# Antibody Fv against the HigA family addiction module antitoxin: an interface review

## The target surface under the antibody

The antibody covered a mostly helical face of the HigA family addiction module antitoxin from Gammaproteobacteria, together with the short, flexible stretch at the start of its chain. This face mixed greasy patches with arginines and small polar residues. HigA proteins are best known for neutralising the HigB toxin.

Every structure and every outcome described here was computed by a model; nothing was measured in a laboratory.

Target sequence: MSVTDAAKSLGVTRTALSRILNGSTGISADMALRLEAALDTSAEMWTSMQSQYELWCASQQDRPEIKPILVHL

Starting antibody, heavy chain (HC) then light chain (LC): VH: QVQLVQSGAEVKKPGASVKVSCKASGYTFTDIYIHWVRQAPGQGLEWMGTIDPYSGNTNYAQKFQGRVSMTRDTSTSTVYMELSSLRYEDTAVYYCARPYSPLYRALGLFGGGEFHYWGQGTLVTVSS VL: QSVLTQPASVSGSPGQSITISCTGTSSDIGDDNLVSWYQQHPGKAPKLMIYEDSKRPSGVSSRFSGSKSGNTASLTISGLQAEDEADYYCFSVTDDDEPVFGGGTKLTVL

Computed backbone of the complex, before any changes:
């Protein structure tokens, strides 16, 4: 599927969708509901994808060494 | 550090094939599309196609349909571009490149993004 | 495949500002097309300088700026330096989802 075809199905401009895919703009609840209707996916999947992208971006950055906290099993 | 490291220069005869490799490191290889772009001597840049390293699905520029094959090996984090039936005008530097964002591949959408990371280029010379 | 139109060459003196234009049709470089700019020194891979019309990647000097109006995008380099001497390519993805580059502009710093 192309970005152009997806944008038409979602009722948005190609540039609006491209900015979301680049990570330059977040996925609104309205957009998540449009994506659910167009792609037979859950709106929660799309908002989760935004969170996964943010985690991916953060994982590319250095951190101090973090020691585990003792965990009850 | 994201790196794309390509195989060395090649000299081929007309009618032969060439296979250029691009080894990725510094990120999860299967998360992000890889593109191929070439540049003939003294000329501009020309997009050849895109590969999804997760599925192996490809999207080729119409000019190269039937002559180009892009593949990957996930165990070595390497993509390959093979160009067959070589002509003199295929003499060029061949680059692999990738966008920043994993979202194009995650959603299976071709036809977007810009190239944030590039390989060093591979010179392919076609001469008799 | 479409080619975006750029001047073949531009020149400027150190410390000056210069602008490189990039023009296409409304389907190649219009309201629905985001523009990027690449710098390429001889023998080197291209480097992304501007994306989404006006954004700079991390590590790109603020001397580089981009804009778009109508079907024309512009790359402006202020405080011109000798190391800015390179080829510059605009880039867009068309309404048919085809990546397309401009023909390139050679910048000479005199």
């Amino acid at each position: 599927m192309s970005v152009t075809d997806a944008a038409k199905s979602l009722g948005v401009t190609r540039t609006a969708l491209s900015r979301i895919l680049n990570g330059s703009t977040g996925i609104s609840a309205d957009m998540a509901l449009r994506l659910e209707a167009a792609l037979d996916t859950s709106a929660e999947m799309w908002t989760s994808m935004q969170s996964q992208y943010e985690l991916w971006c953060a994982s590319q950055q250095d951190r101090p060494e973090i020691k585990p906290i003792l965990v009850h099993l | 550090q994201v790196q794309l490291v390509q195989s060395g220069a090649e000299v081929k005869k007309p009618g032969a094939s060439v296979k250029v490799s691009c080894k990725a490191s510094g990120y999860t290889f299967t998360d992000i599309y890889i593109h191929w772009v070439r540049q003939a001597p003294g000329q501009g840049l020309e997009w050849m196609g895109t590969i999804d390293p997760y599925s192996g699905n490809t999207n080729y520029a119409q000019k190269f349909q039937g002559r180009v094959s892009m593949t990957r090996d996930t165990s070595t984090s390497t993509v390959y571009m093979e160009l067959s039936s070589l002509r003199y005008e295929d003499t060029a530097v061949y680059y692999c490149a990738r966008p920043y964002s994993p979202l194009y591949r995650a959603l299976g959408l071709f036809g977007g993004g810009e190239f944030h990371y590039w390989g060093q280029g591979t010179l392919v010379t076609v001469s008799s | 495949q479409s080619v975006l139109t750029q001047p073949a060459s531009v020149s400027g003196s150190p410390g000056q500002s210069i602008t490189i234009s990039c023009t296409g049709t409304s389907s190649d470089i219009g309201d629905d097309n985001l523009v990027s700019w690449y710098q390429q020194h001889p023998g080197k891979a291209p480097k992304l300088m501007i994306y989404e019309d006006s954004k700079r990647p991390s590590g790109v000097s603020s001397r580089f700026s981009g804009s778009k109006s109508g079907n024309t995008a512009s790359l402006t380099i202020s405080g011109l330096q000798a190391e800015d001497e390179a080829d510059y390519y605009c880039f867009s993805v068309t309404d048919d989802d085809e990546p397309v580059f401009g023909g390139g502009t050679k910048l000479t710093v005199l």

Residues are numbered sequentially along each chain as shown, not by an antibody numbering scheme. Residues of the antitoxin are called "target" residues; all others carry HC or LC.

In the starting model, the long HC CDR3 did most of the greasy work. Its leucines lay against target Leu21, Met49, Trp46, Met1 and Ala6, while HC Ser101 hydrogen-bonded to the backbone of target Leu21. The LC supplied charge: LC Asp97 paired with target Arg14, and LC Glu52 with target Arg19. Each candidate below was built on the baseline, meaning the best design up to that point, and replaced it only when its predicted effect was positive.

## The HC CDR3 tip and LC CDR1 along the helix

The first candidate combined serine 101 to asparagine in HC CDR3 with leucine 34 to isoleucine in LC CDR1. The predicted effect was strongly negative, and the baseline stayed as it was. HC Ser101 had held the backbone of target Leu21 and touched target Asn22, while LC Leu34 had rested on target Thr15 and Arg19. The model found no trustworthy placement for the new side chains, so their contacts cannot be read. Because the mutations came together, neither can be blamed alone.

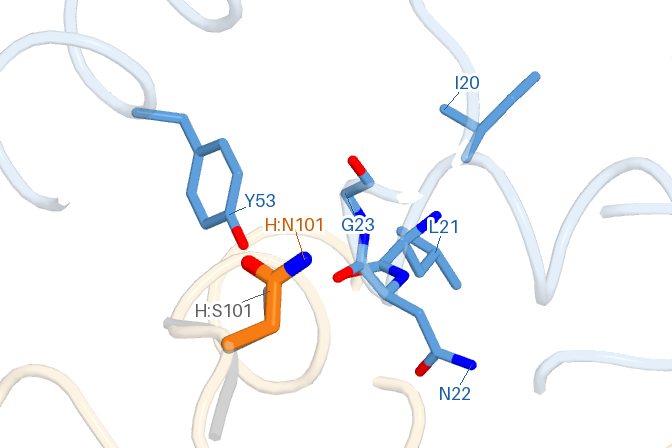
HC serine 101 to asparagine, laid onto the earlier design's pose near target Leu21, Asn22 and Tyr53, with the old side chain in gray, the new one in orange and target residues in blue. Throughout, dashed lines are the polar contacts of just the one model drawn; the text counts only contacts that most of the models share.

Next came tyrosine 100 to histidine in HC CDR3. The predicted effect was neutral, so the mutation was not carried forward. The tyrosine had only grazed target Tyr53 and Trp56, and the histidine only grazed Tyr53. With so little contact on either side of the swap, there was probably little to gain or lose.

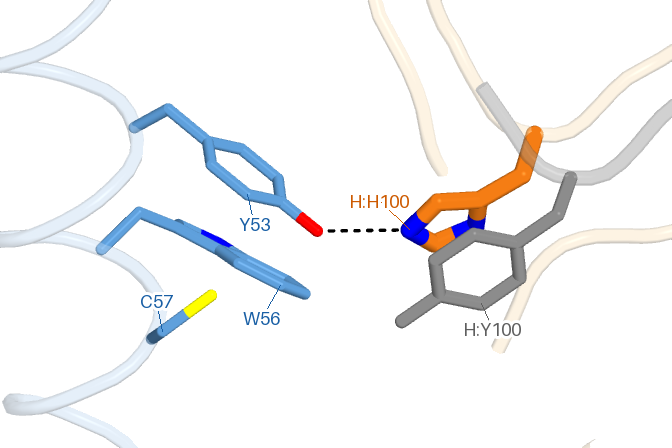
HC tyrosine 100 to histidine, near target Tyr53, Trp56 and Cys57.

Another candidate changed asparagine 33 to leucine in LC CDR1. The predicted effect was positive, and this design became the new baseline. The asparagine had merely brushed target Thr15, whereas the leucine lay against target Arg14, probably using the greasy part of that long side chain. Elsewhere the HC loop resettled: HC Tyr100 gained a hydrogen bond to target Tyr53 and HC Ala106 met target Trp46, while HC Phe110 lost its backbone bond to target Met1.

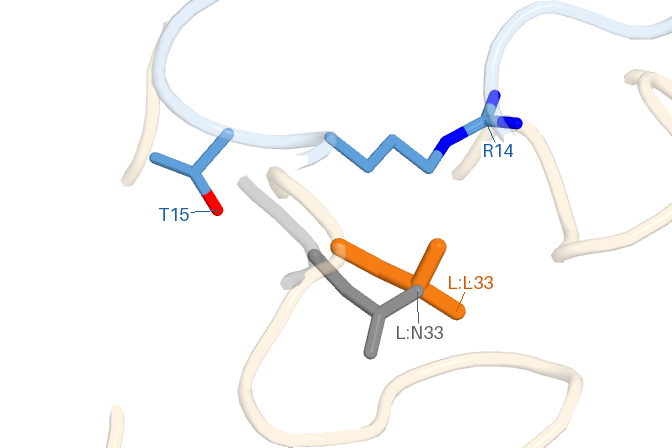
LC asparagine 33 to leucine, near target Arg14 and Thr15.

The same position was then changed from leucine 33 to glutamate. The predicted effect was strongly negative, and the baseline kept its leucine. The leucine's contact with target Arg14 could no longer be relied on, since the model gave the glutamate no dependable position. An acid beside an arginine might have been expected to help, so charge alone does not explain this result.

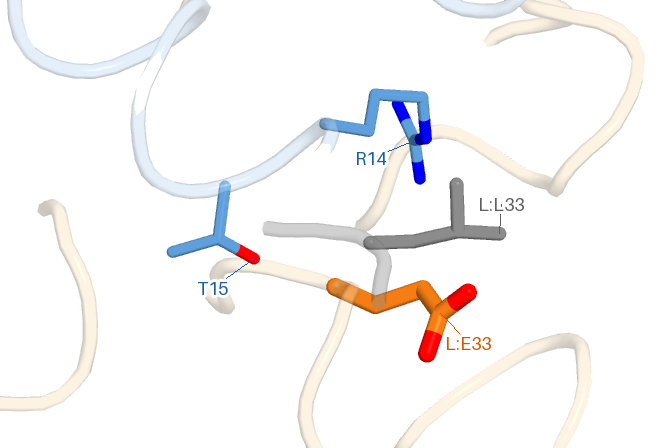
LC leucine 33 to glutamate, near target Arg14 and Thr15.

## The Trp46 side and the LC CDR3 edge

In HC CDR3, alanine 106 was changed to glycine. The predicted effect was negative, and the alanine was retained. Its small side chain had rested on target Trp46; glycine, which has none, made no steady contact with the target. HC Leu107 also lost its touch on target Leu35. The missing greasy surface is a likely reason for the decline.

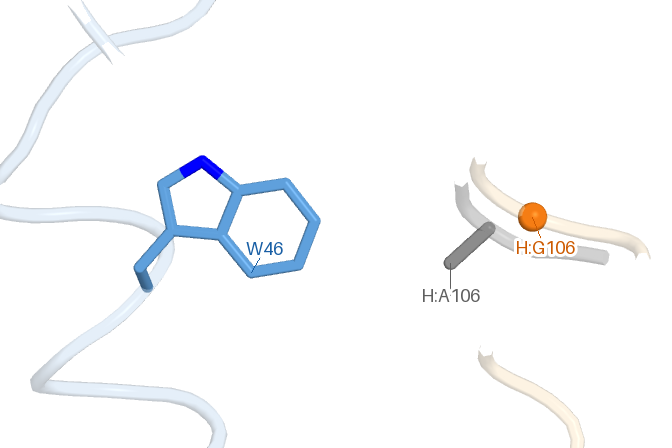
HC alanine 106 to glycine, near target Trp46.

A candidate in LC CDR3 carried aspartate 97 to serine. The predicted effect was strongly negative, and the baseline did not change. The aspartate had formed a salt bridge with target Arg14, hydrogen-bonded to the backbone of target Val3 and lain against target Ser2 and Val3. Serine has no charge to offer the arginine, which probably contributed, although its own placement was too uncertain to interpret.

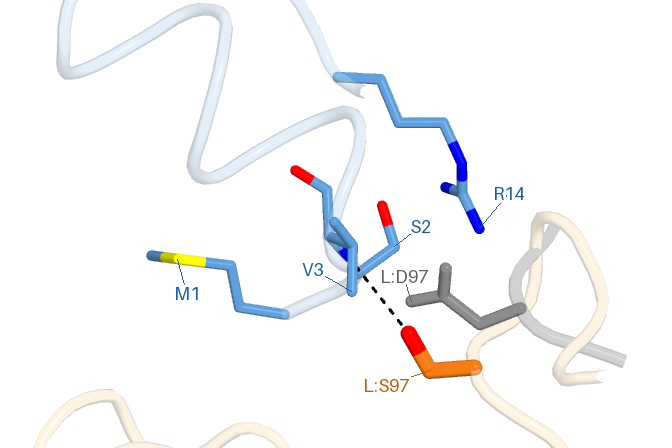
LC aspartate 97 to serine, near target Met1, Ser2, Val3 and Arg14.

Close by, valine 93 in LC CDR3 became isoleucine. The predicted effect was neutral, and the valine stayed. Both side chains only skimmed target Arg14, in keeping with such a mild change. The model did lose some HC contacts, including the hydrogen bond from HC Tyr100 to target Tyr53, and the contacts do not explain why this cost nothing.

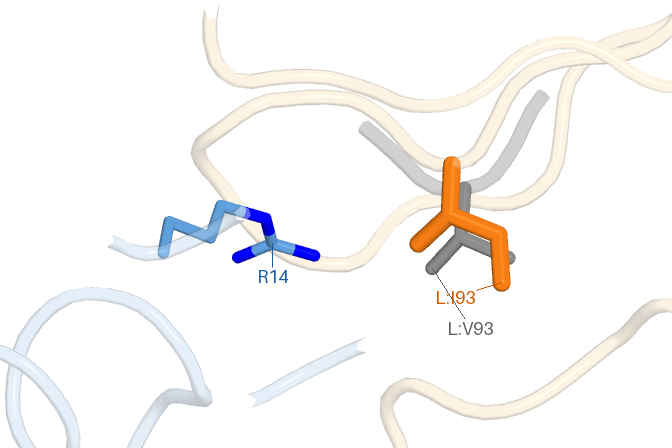
LC valine 93 to isoleucine, near target Arg14.

Two mutations were then paired: alanine 106 to methionine in HC CDR3 and aspartate 31 to glycine in LC CDR1. The predicted effect was strongly negative, and neither was kept. HC Ala106 had sat on target Trp46, and LC Asp31 had hardly met target Thr15. Methionine may have been too large for the space beside the tryptophan, but no reliable arrangement emerged and the pairing leaves the cause open.

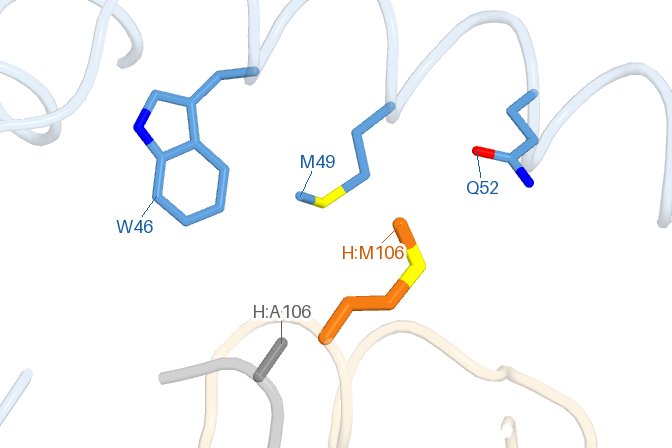
HC alanine 106 to methionine, near target Trp46, Met49 and Gln52.

## The target's N-terminus and the Arg14 turn

Leucine 109 in HC CDR3 was changed to lysine. The predicted effect was strongly negative, and the leucine remained in the baseline. It had nestled against target Met1, Val3 and Ala6, a thoroughly greasy setting. A positive charge would be poorly suited to such surroundings, which is the likely problem, though the lysine's position was not resolved with confidence.

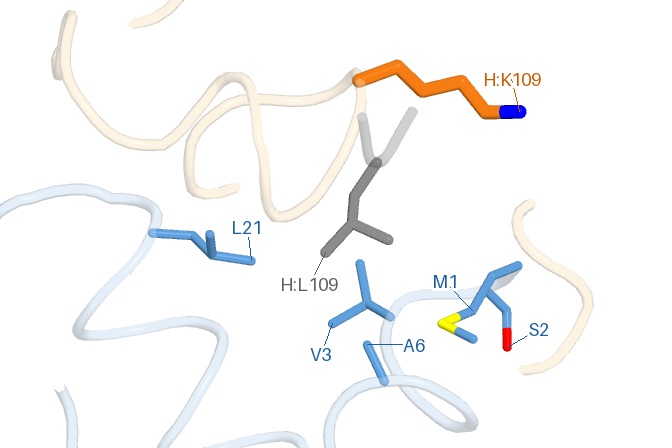
HC leucine 109 to lysine, laid onto the earlier design's pose near target Met1, Val3, Ala6 and Leu21.

The following candidate joined tyrosine 100 to histidine in HC CDR3 with aspartate 32 to glutamate in LC CDR1. The predicted effect was positive, and both mutations entered the baseline. HC His100 gave up the tyrosine's hydrogen bond and packing on target Tyr53, keeping only a light touch. LC Glu32 kept the backbone hydrogen bond to target Thr15, and its side chain added one to the backbone of target Arg14 plus contact with target Thr13. The longer acid may therefore have helped. The histidine had been neutral alone in the starting design, but that was a different background, so the credit stays unassigned.

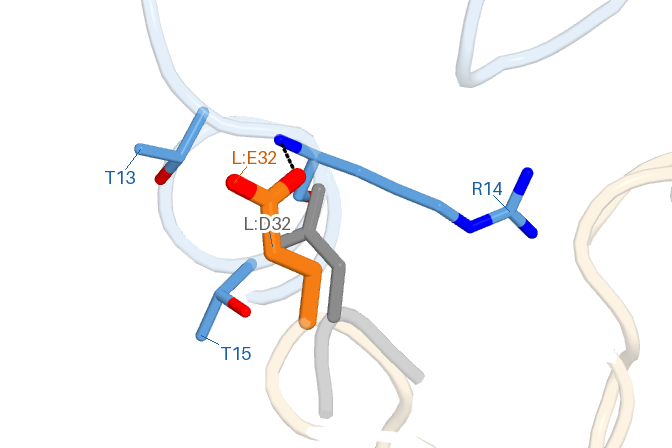
LC aspartate 32 to glutamate, near target Thr13, Arg14 and Thr15.

## HC CDR3 across Leu21

Serine 101 in HC CDR3 was next replaced by glutamine. The predicted effect was strongly negative, and the serine stayed. The glutamine touched target Asn22 and Gly23 and hydrogen-bonded to target Tyr53, but lost the serine's bond to the backbone of target Leu21. The longer side chain probably suited this tight spot less well, and its new contacts did not make up for the loss.

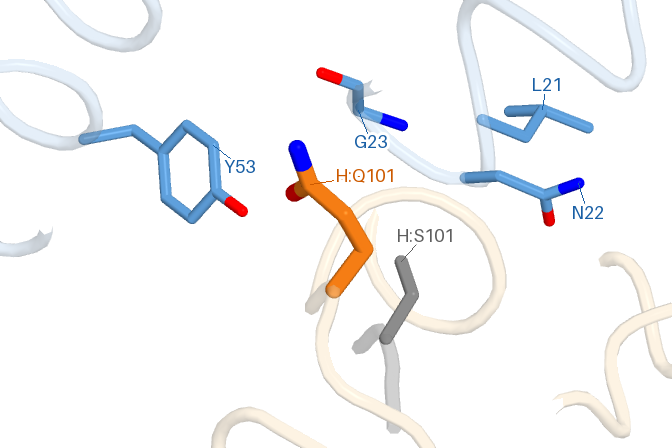
HC serine 101 to glutamine, near target Leu21, Asn22, Gly23 and Tyr53.

Leucine 109 in HC CDR3 was changed to isoleucine. The predicted effect was negative, and the baseline was unchanged. Isoleucine still met target Val3, Ala6 and Leu21 but no longer reached target Met1. Both residues are equally greasy, so the difference in shape is the more likely reason.

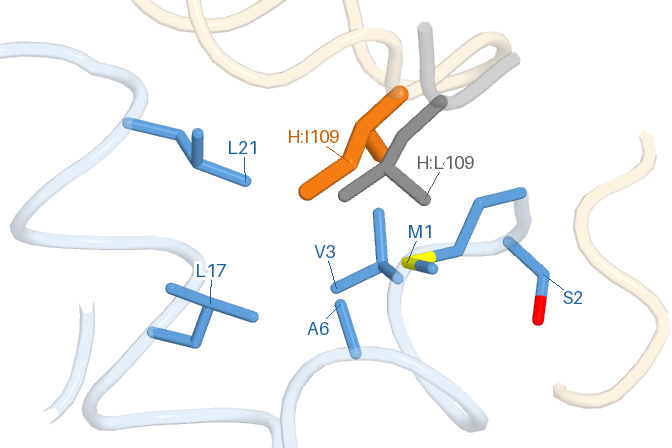
HC leucine 109 to isoleucine, near target Met1, Val3, Ala6 and Leu21.

The same kind of swap was made at HC CDR3 leucine 107, again to isoleucine. The predicted effect was neutral, and the leucine was retained. Either side chain rested on target Leu21, Leu39 and Trp46, so this greasy site apparently accepted both shapes.

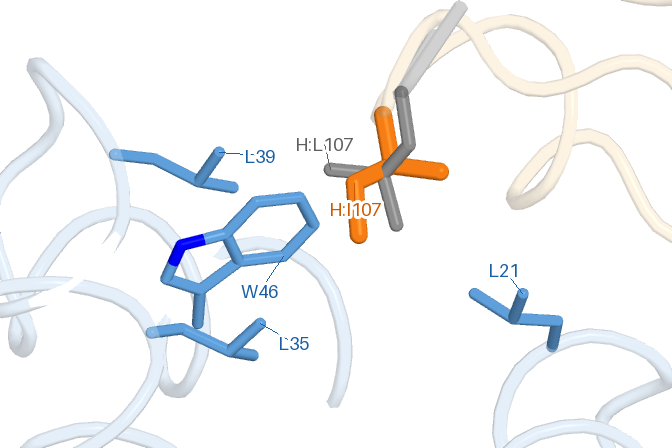
HC leucine 107 to isoleucine, near target Leu21, Leu35, Leu39 and Trp46.

## LC CDR1 at Arg14 and HC CDR3 at Tyr53

In LC CDR1, leucine 33 was changed to tyrosine. The predicted effect was negative, and the leucine stayed. Both side chains lay against target Arg14, so the direct contact does not explain the decline. Around it, LC Asp95 lost backbone hydrogen bonds to target Thr4 and Arg14, perhaps because the bulkier tyrosine disturbed its neighbours.

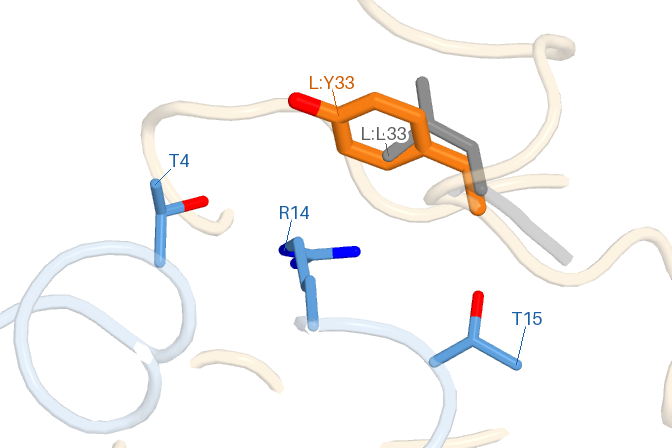
LC leucine 33 to tyrosine, near target Thr4, Arg14 and Thr15.

In HC CDR3, leucine 103 was changed to phenylalanine. The predicted effect was strongly positive, and the candidate became the baseline. The leucine had touched only target Leu21; the phenylalanine also covered target Gly23, Ile27, Met49, Gln50 and Tyr53. Its larger aromatic surface is a likely reason for the gain. HC His100 now packed on target Tyr53 and Trp56, and HC Ser101 added a hydrogen bond to the backbone of target Asn22.

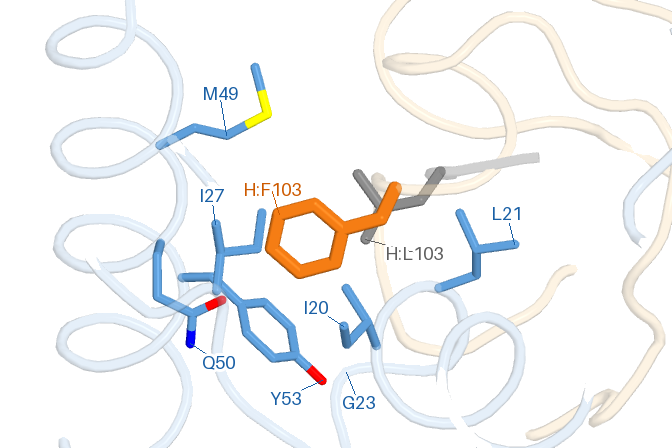
HC leucine 103 to phenylalanine, near target Leu21, Gly23, Ile27, Met49, Gln50 and Tyr53.

## The complete interface

That last candidate was the best overall. It carried HC His100, HC Phe103, LC Glu32 and LC Leu33, and its predicted effect relative to the starting design was strongly positive, with a confidently modelled interface.

Final antibody, heavy chain then light chain: VH: QVQLVQSGAEVKKPGASVKVSCKASGYTFTDIYIHWVRQAPGQGLEWMGTIDPYSGNTNYAQKFQGRVSMTRDTSTSTVYMELSSLRYEDTAVYYCARPHSPFYRALGLFGGGEFHYWGQGTLVTVSS VL: QSVLTQPASVSGSPGQSITISCTGTSSDIGDELLVSWYQQHPGKAPKLMIYEDSKRPSGVSSRFSGSKSGNTASLTISGLQAEDEADYYCFSVTDDDEPVFGGGTKLTVL

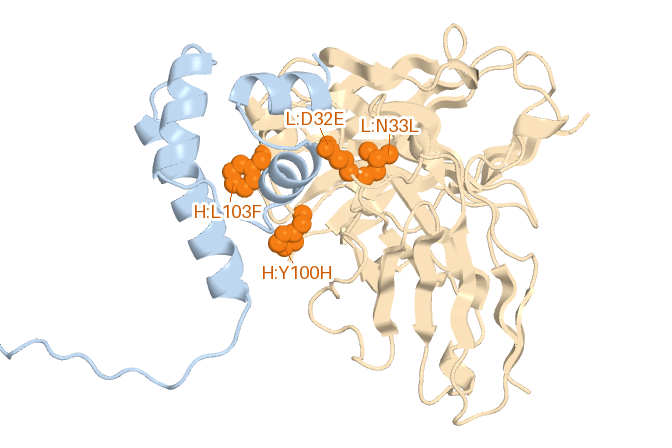
The whole final complex, with the target in pale blue, the binder in pale orange and the side chains that differ from the start as orange spheres.

## What this target wants from a binder

The predictions favor a broad aromatic side chain at HC 103, set among target Leu21, Met49 and Tyr53. Beside it, they favor keeping the small serine at HC 101: glutamine was strongly negative, and so was asparagine, though that was tested only alongside another mutation. HC 109 wants leucine against the target's greasy N-terminal residues; isoleucine was weaker and lysine far worse. HC 107 took leucine or isoleucine equally well. At HC 106, alanine is preferred to glycine, while the case against methionine is clouded by its partner mutation.

On the light chain, the predictions favor leucine at LC 33 over asparagine, tyrosine and especially glutamate, even with target Arg14 nearby. The acid at LC 97 should be kept for that arginine. Glutamate at LC 32 is promising, but its benefit was never separated from that of histidine at HC 100. LC 93 accepted valine or isoleucine.

LC Glu52 was never varied, but its modelled salt bridge with target Arg19 argues for leaving it alone. LC Lys55, which sits near that same arginine with a like charge, is an untested place to look next. Above all, the predictions warn against placing charge in the greasy contacts and against assuming that an acid near an arginine will always help.